The target is an ABM domain-containing protein from Halieaceae, and the sequence shown may be a single domain of it. Its binding site combines a methionine-rich helical surface with neighbouring loops and strands.

Target sequence: MIIVTGTIESSEESIEAIKGAIAELEQATRAEEGCIDYVFSVELSRPDCIRIAEKWASKEALMAHMGQPHMATFQQAIAEHPPKSLDLKFFEAEETSLG

Starting binder, a helical minibinder of 94 residues: SLEAKVDALFDAAEREAEREFKDDPKLYRATRRALRFQRAVFRAALRRVRRRGGSPGEAAEVARRYWELIGAYFFEVLYRLMRRALLRLEERNR

The predicted pose of the binder on its target:
Amino acid sequence: MIIVTGTIESSEESIEAIKGAIAELEQATRAEEGCIDYVFSVELSRPDCIRIAEKWASKEALMAHMGQPHMATFQQAIAEHPPKSLDLKFFEAEETSLG
Amino acid sequence: SLEAKVDALFDAAEREAEREFKDDPKLYRATRRALRFQRAVFRAALRRVRRRGGSPGEAAEVARRYWELIGAYFFEVLYRLMRRALLRLEERNR
């Protein structure tokens, strides 16, 4: 399965402007086949910083996500309120138990 | 035309995806579908700039920045395939 971790550095104003688009993106993405987890969160200590966490059943599911109509809506919102930086990391992983 | 250049780039990116994912037909087909959808998004961005009176060169620059900002960060695999496709097209034109 694929794990995605991300950081968006922005501003409180820009985050407020895109909150609705993020909520719609999350709702639509969670309904996609192969989406196990999908969330954007604001850091408690850095209210201008968003953390992204995603869990996908397969590379195919993640690739299909990139072609969904709700991505286009989000793409427009981000372009209108661009962040200072964005960083995503991708991991191929399996869930494990510690005992 | 600018549209034709965009189409040629995305067609080349589909060929790059076919080469990279030749042993995984499901992944290739998902990637191809994503590229075709993103082509439509890219073309719509170009149309929006032109409707506002922008020149073809201005439209291309805005769409390029739009795709680089969004594509590179959220769609890294697609962006990488497009960059490789561009390099191959440039090699053909030397």
């Amino acid at each position: 399965m694929i794990i995605v971790t991300g950081t968006i550095e922005s501003s409180e104003e820009s985050i407020e402007a895109i909150k609705g688009a993020i909520a719609e993106l999350e709702q639509a993405t969670r309904a996609e086949e192969g989406c196990i987890d999908y969330v954007f969160s604001v850091e408690l200590s850095r209210p201008d910083c968003i953390r992204i966490a995603e869990k996908w059943a397969s590379k195919e599911a993640l690739m299909a996500h990139m072609g969904q109509p709700h991505m286009a809506t989000f793409q427009q919102a981000i372009a209108e309120h661009p962040p200072k930086s964005l960083d995503l990391k991708f991991f191929e992983a399996e869930e494990t138990s510690l005992g | 035309s600018l549209e034709a250049k965009v189409d040629a780039l995305f067609d080349a990116a589909e060929r790059e995806a076919e080469r990279e994912f030749k042993d995984d037909p499901k992944l290739y087909r998902a990637t191809r579908r994503a590229l075709r959808f993103q082509r439509a998004v890219f073309r719509a961005a170009l149309r929006r700039v032109r409707r506002r009176g922008g020149s073809p060169g201005e439209a291309a620059e805005v769409a390029r920045r739009y795709w680089e900002l969004i594509g590179a960060y959220f769609f890294e695999v697609l962006y990488r395939l497009m960059r490789r496709a561009l390099l191959r097209l440039e090699e053909r034109n030397r």

All structures and binding outcomes here come from computation, and none is a measurement. Each variant mutates the parent, meaning the best binder so far, and is compared with it.

## Variant 1

Binder Leu69 rests on target Ala79, binder Ala72 has no steady partner, and binder Glu76 grazes target Phe90. Does mutating Leu69 to Arg, Ala72 to Pro and Glu76 to Asn strengthen binding?

Prediction: No, binding gets weaker. The variant cannot be placed reliably on the target, so its contacts offer no explanation, and no single mutation can be blamed.

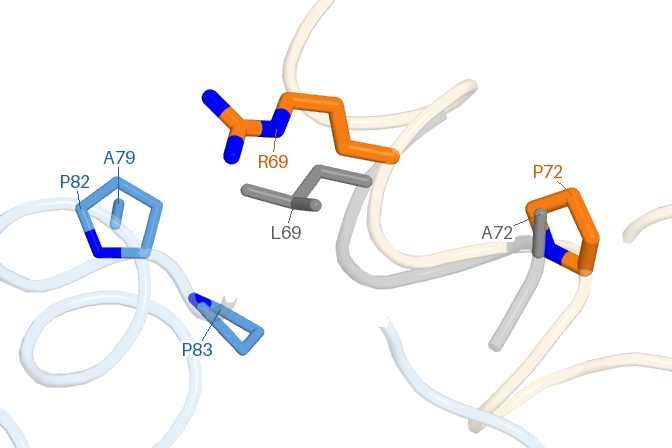
Leu69 to Arg and Ala72 to Pro, with old side chains in gray, new ones in orange, and target Ala79, Pro82 and Pro83 in blue. Here and below, any dashes link polar atoms that lie close in one sampled model; only those that persist from model to model count as bonds in the text.

## Variant 2

Val41, in the binder's second helix, lightly touches target Ala72 and Gln75. Is Val41 to Gly bad news for binding?

Prediction: Yes, it is very bad news, and no dependable bound arrangement emerges. Glycine removes a nonpolar side chain and makes the backbone more flexible, which may unsettle this helix.

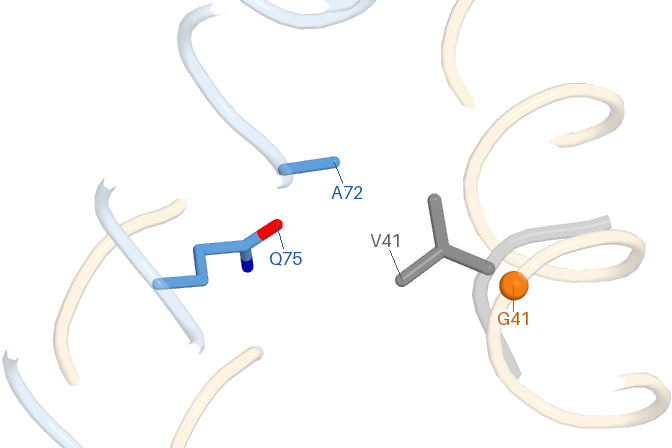
Val41 to Gly beside target Ala72 and Gln75.

## Variant 3

Along the same helix, Ala30 meets target Met63, Phe37 covers target Gly67, Gln68, Pro69 and Ala72, and Ala44 has no lasting contact. Would Ala30 to Leu, Phe37 to Val and Ala44 to Val strengthen the binder's grip?

Prediction: Yes, it grips far more strongly, and this variant becomes the parent. Leu30 spans target Glu60, Met63 and Ala64, Val37 keeps only target Gly67, and Val44 brushes target Gln76. Binder Val41 settles onto target Ala72, although binder Gln38 loses its hydrogen bond to the backbone of target Met66. Leucine may fill spare room while the smaller Val37 lets the helix seat better, but their effects cannot be separated.

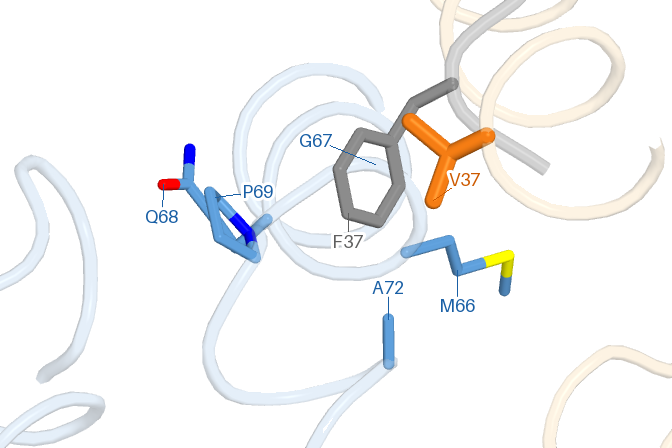
Phe37 to Val with target Met66, Gly67, Gln68, Pro69 and Ala72.

## Variant 4

Tyr66, in the binder's third helix, lies against target Ala79, while binder Glu68 and Ala85 make no steady contact. Does mutating Tyr66 to Trp, Glu68 to Arg and Ala85 to Arg strengthen binding?

Prediction: No, binding weakens. Trp66 reaches target Gln75 as well as Ala79, and neither new arginine engages. The binder shifts, gaining a salt bridge from its Arg52 to target Glu80 but pulling its Phe74 off target Phe74 and Ile78. That lost nonpolar packing may outweigh the gains.

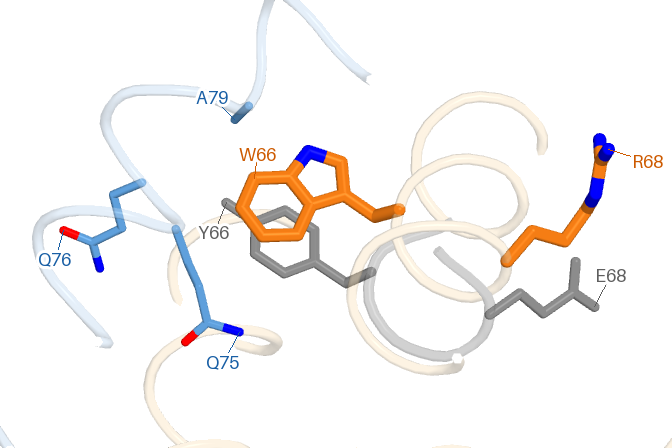
Tyr66 to Trp and Glu68 to Arg near target Gln75, Gln76 and Ala79.

## Variant 5

Binder Val62, also in the third helix, has no regular contact with the target. May I ask whether Val62 to Leu is bad news for binding?

Prediction: Yes, it is bad news. Leu62 makes no steady contact either, so the interface does not explain the loss. Perhaps the larger side chain disturbs the binder's own packing.

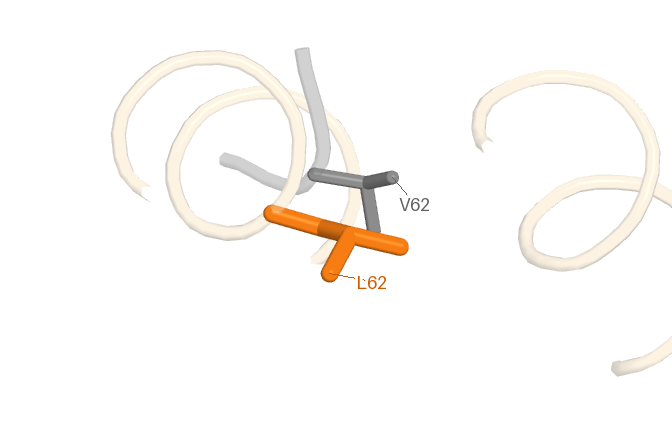
Val62 to Leu, with no target residue near enough to draw.

## Variant 6

Binder Val41 sits on target Ala72, Leu69 grazes target Pro83, and Val77, in the fourth helix, presses on target Met63 and Met66. Would Val41 to Gly, Leu69 to Arg and Val77 to Leu tighten the grip?

Prediction: No, the grip becomes far weaker. In a shifted arrangement, Arg69 hydrogen-bonds to the backbone of target Lys84, but Gly41 only skims the surface and Leu77 leaves both methionines. Glycine is a likely contributor, since it also does harm alone in variant 2.

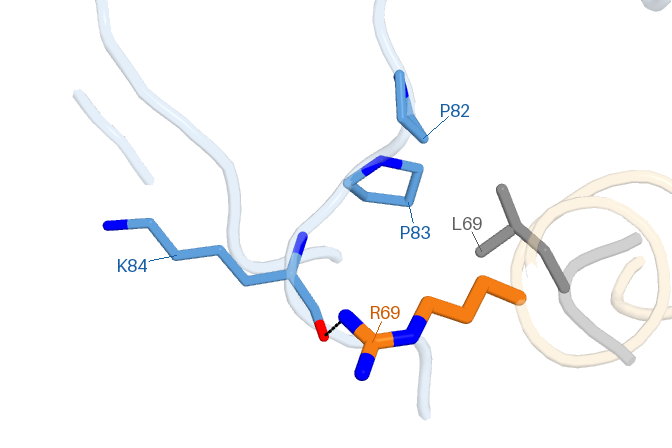
Leu69 to Arg beside target Pro82, Pro83 and Lys84.

## Variant 7

The binder's Phe74, in a loop, nestles against the target's Phe74, Ile78 and Leu86. Does Phe74 to Tyr strengthen binding?

Prediction: No, binding gets weaker. Tyr74 moves to target Met66, Met71 and Gln75, hydrogen-bonding to the last. The added hydroxyl probably suits the original oily patch poorly, and the new bond does not seem to compensate.

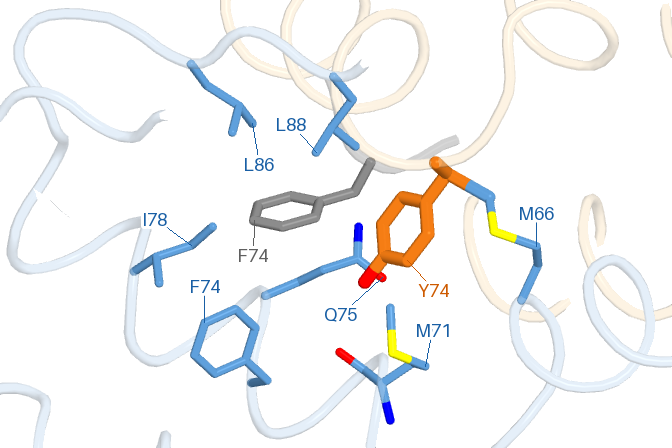
Binder Phe74 to Tyr among target Met66, Met71, Phe74, Gln75, Ile78 and Leu86.

## Variant 8

Next in that loop, binder Phe75 leans on target Met66 and Met71. Is Phe75 to Arg bad news for binding?

Prediction: Yes, binding suffers greatly. Arg75 finds no steady partner, and binder Phe74 loses target Phe74 and Ile78. A charged side chain is probably a poor substitute for an aromatic ring against methionines.

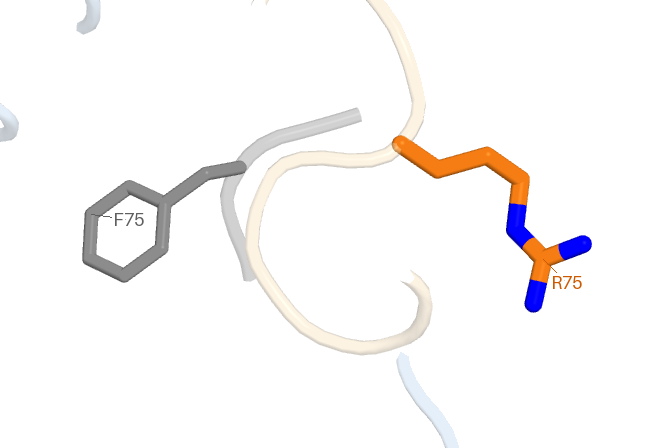
Phe75 to Arg, with the parent overlaid on the new pose and no target residue near enough to draw.

## Variant 9

Binder Leu27, in the second helix, lies across target Lys59, Glu60 and Met63. Binder Tyr66 meets target Ala79, and binder Glu76 meets target Phe90. Would Leu27 to Arg, Tyr66 to Ser and Glu76 to Leu strengthen the grip?

Prediction: No, they weaken it sharply, leaving no trustworthy placement on the target. Arg27 might be repelled by target Lys59, and serine offers little surface for packing, but neither idea is tested alone.

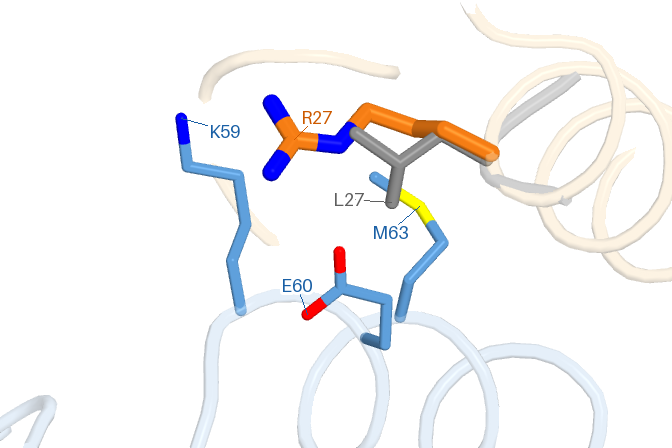
Leu27 to Arg, overlaid on the parent's pose, beside target Lys59, Glu60 and Met63.

## Variant 10

Binder Arg65 contacts target Pro82, Tyr73 contacts target Leu86, and Phe75 contacts target Met66 and Met71. May I ask whether mutating Arg65 to Met, Tyr73 to Met and Phe75 to Val is bad news for binding?

Prediction: Yes, it is bad news. Met65 finds target Ala79, Met73 reaches target Phe74, Gln75 and Leu86, and Val75 moves to target Leu62. These contacts may not make up for two lost aromatic rings and reduced packing on target Lys59 and Glu60.

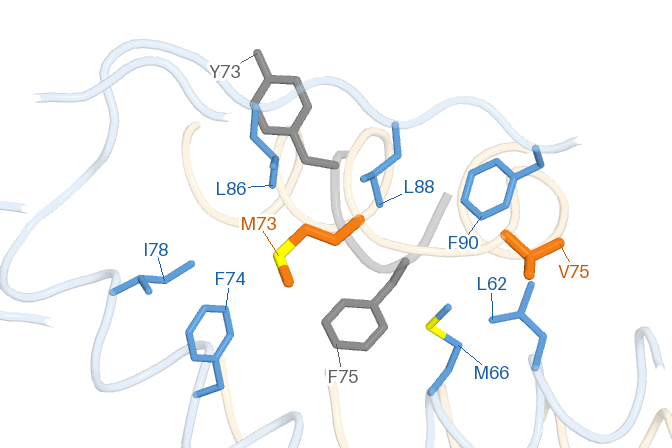
Tyr73 to Met and Phe75 to Val among target Leu62, Met66, Phe74 and Leu86.

## Variant 11

Binder Tyr66 rests on target Ala79, Phe75 on target Met66 and Met71, and Glu76 on target Phe90. Does mutating Tyr66 to Trp, Phe75 to Ser and Glu76 to Arg strengthen binding?

Prediction: No, binding gets much weaker. The binder shifts, leaving Trp66 grazing target Gln75, Ser75 grazing target Met66 and Phe90, and Arg76 without a partner. Losing Phe75 plausibly contributes, as variant 8 suggests.

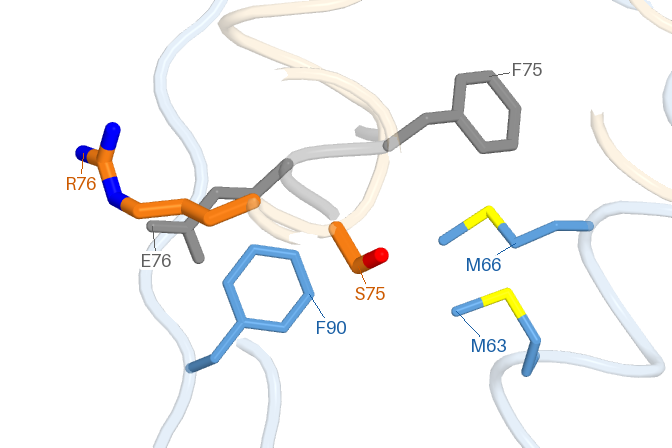
Phe75 to Ser and Glu76 to Arg near target Met63, Met66 and Phe90, with the parent overlaid on the new pose.

## Variant 12

Binder Ala72, near the end of the third helix, has no lasting target contact. Would Ala72 to Pro alone strengthen the grip?

Prediction: Yes, it strengthens binding greatly, and this variant becomes the parent. Pro72 lies against target Leu88 and Phe90. The binder repositions, bringing its Ile70 onto target Met66 and its Tyr73 from target Leu86 to Glu54 and Leu62. Proline's rigid, nonpolar ring may reshape the helix end to fit the target's strands. The same mutation is part of the losing variant 1, so the companion mutations or the parent appear to matter.

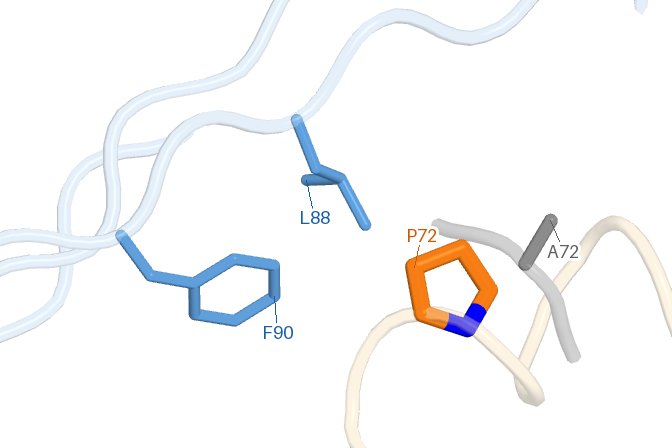
Ala72 to Pro beside target Leu88 and Phe90, with the previous parent overlaid on the new pose.

## Variant 13

Binder Arg33, within the second helix, just brushes target Gly67. Is Arg33 to Pro bad news for binding?

Prediction: Yes, it is very bad news. Pro33 makes fuller contact with target Gly67, but the binder shifts: its Ile70 leaves target Met66 and Gln75, and its Pro72 leaves target Leu88. Proline cannot donate a backbone hydrogen bond, so in mid-helix it probably distorts the binding face.

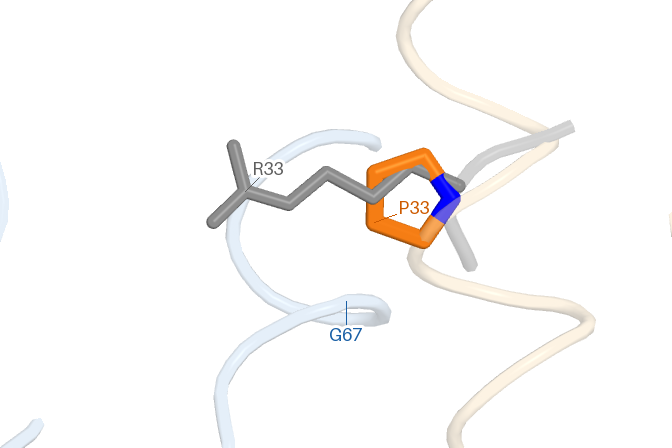
Arg33 to Pro beside target Gly67.

## Variant 14

Binder Ala34, in the same helix, sits against target Met66. May I ask whether Ala34 to Ile is bad news for binding?

Prediction: Yes, binding falls steeply, and the model settles on no reliable complex. There are no new contacts to inspect, but bulky, branched isoleucine probably crowds a space that suits alanine.

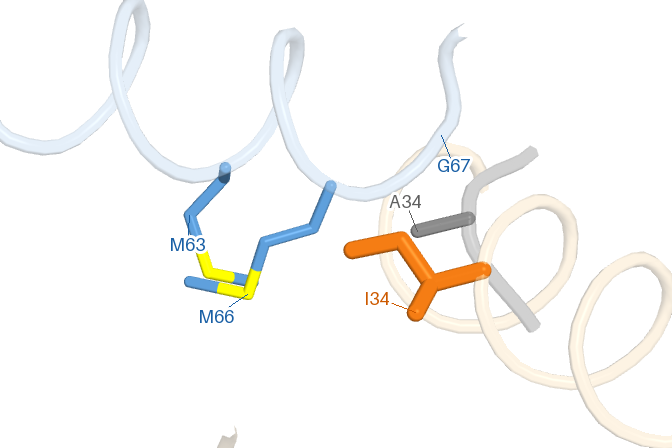
Ala34 to Ile with target Met63, Met66 and Gly67.

## Variant 15

Further along, binder Val44 lightly touches target Gln76. Would Val44 to Leu strengthen the grip?

Prediction: No, it weakens the grip severely. Leu44 still only grazes target Gln76. Binder Arg48 and Phe75 gain contacts, but Ile70 loses target Met66, and Pro72 loses target Leu88 and Phe90. Those distant losses may account for the drop, though the local contact does not explain them.

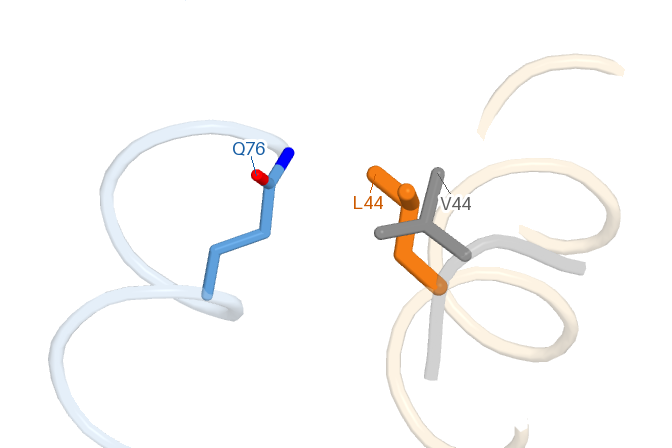
Val44 to Leu beside target Gln76.

## Variant 16

Binder Asp24, in a loop, lies near the similarly charged target Glu60, and binder Arg48 skims target Gln76 and Ala79. Binder Tyr73 hydrogen-bonds to target Glu54 and nestles among target Leu62, Met66, Leu88 and Phe90. Does mutating Asp24 to Lys, Arg48 to Ile and Tyr73 to Val strengthen binding?

Prediction: No, binding gets far weaker. Lys24 finds no steady partner, and Ile48 only brushes target Glu80. As the binder shifts, Val73 lands on target Leu86, Asp87 and Leu88, and Pro72 loses its strand contacts. Removing the well-connected tyrosine probably costs more than relieving the charge repulsion gains, although neither is isolated.

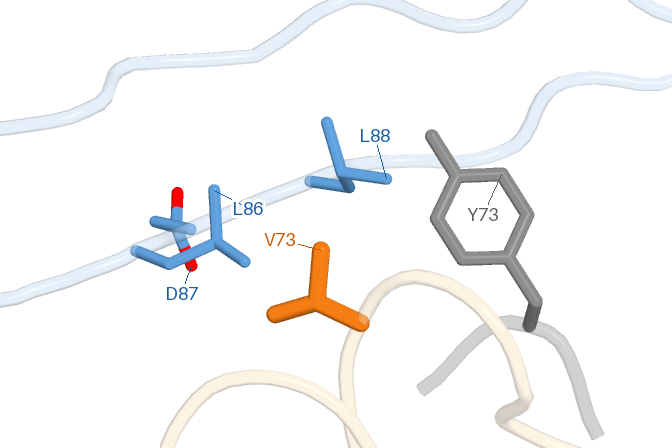
Tyr73 to Val near target Leu86, Asp87 and Leu88, with the parent overlaid on the new pose.

## What this target wants

The best predicted binder is variant 12, which carries Ala30 to Leu, Phe37 to Val, Ala44 to Val and Ala72 to Pro.

Final sequence: SLEAKVDALFDAAEREAEREFKDDPKLYRLTRRALRVQRAVFRVALRRVRRRGGSPGEAAEVARRYWELIGPYFFEVLYRLMRRALLRLEERNR

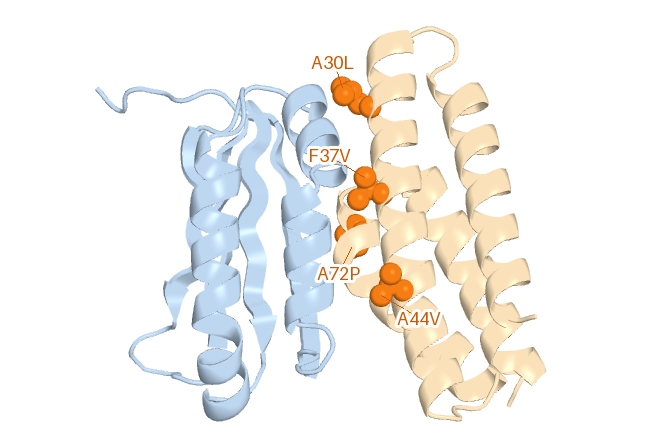
The final complex, with the target in pale blue, the binder in pale orange and the side chains that differ from the start as orange spheres.

The predictions favor a mostly nonpolar interface in two parts. Against the target's helices, they favor binder Leu27, Leu30 and Thr31 around target Met63, a small Ala34 at target Met66, and compact valines at binder positions 37, 41 and 44. Binder Gln38 adds a hydrogen bond to target Gln75. The gain from Leu30, Val37 and Val44 is known only as a group.

Toward the target's strands, they favor binder Pro72 on target Leu88 and Phe90, and binder Tyr73, which combines broad aromatic packing with a hydrogen bond to target Glu54. Nonpolar binder Leu69, Ile70 and Phe74 complete the contact. Keeping binder Phe75 is also favored, though that evidence predates the shift that comes with Pro72.

In the binder, the predictions argue against glycine at 41, proline at 33, larger side chains at 34, 44 and 62, and more polar replacements at 74 and 75. They also discourage trading nonpolar packing for an isolated salt bridge or hydrogen bond.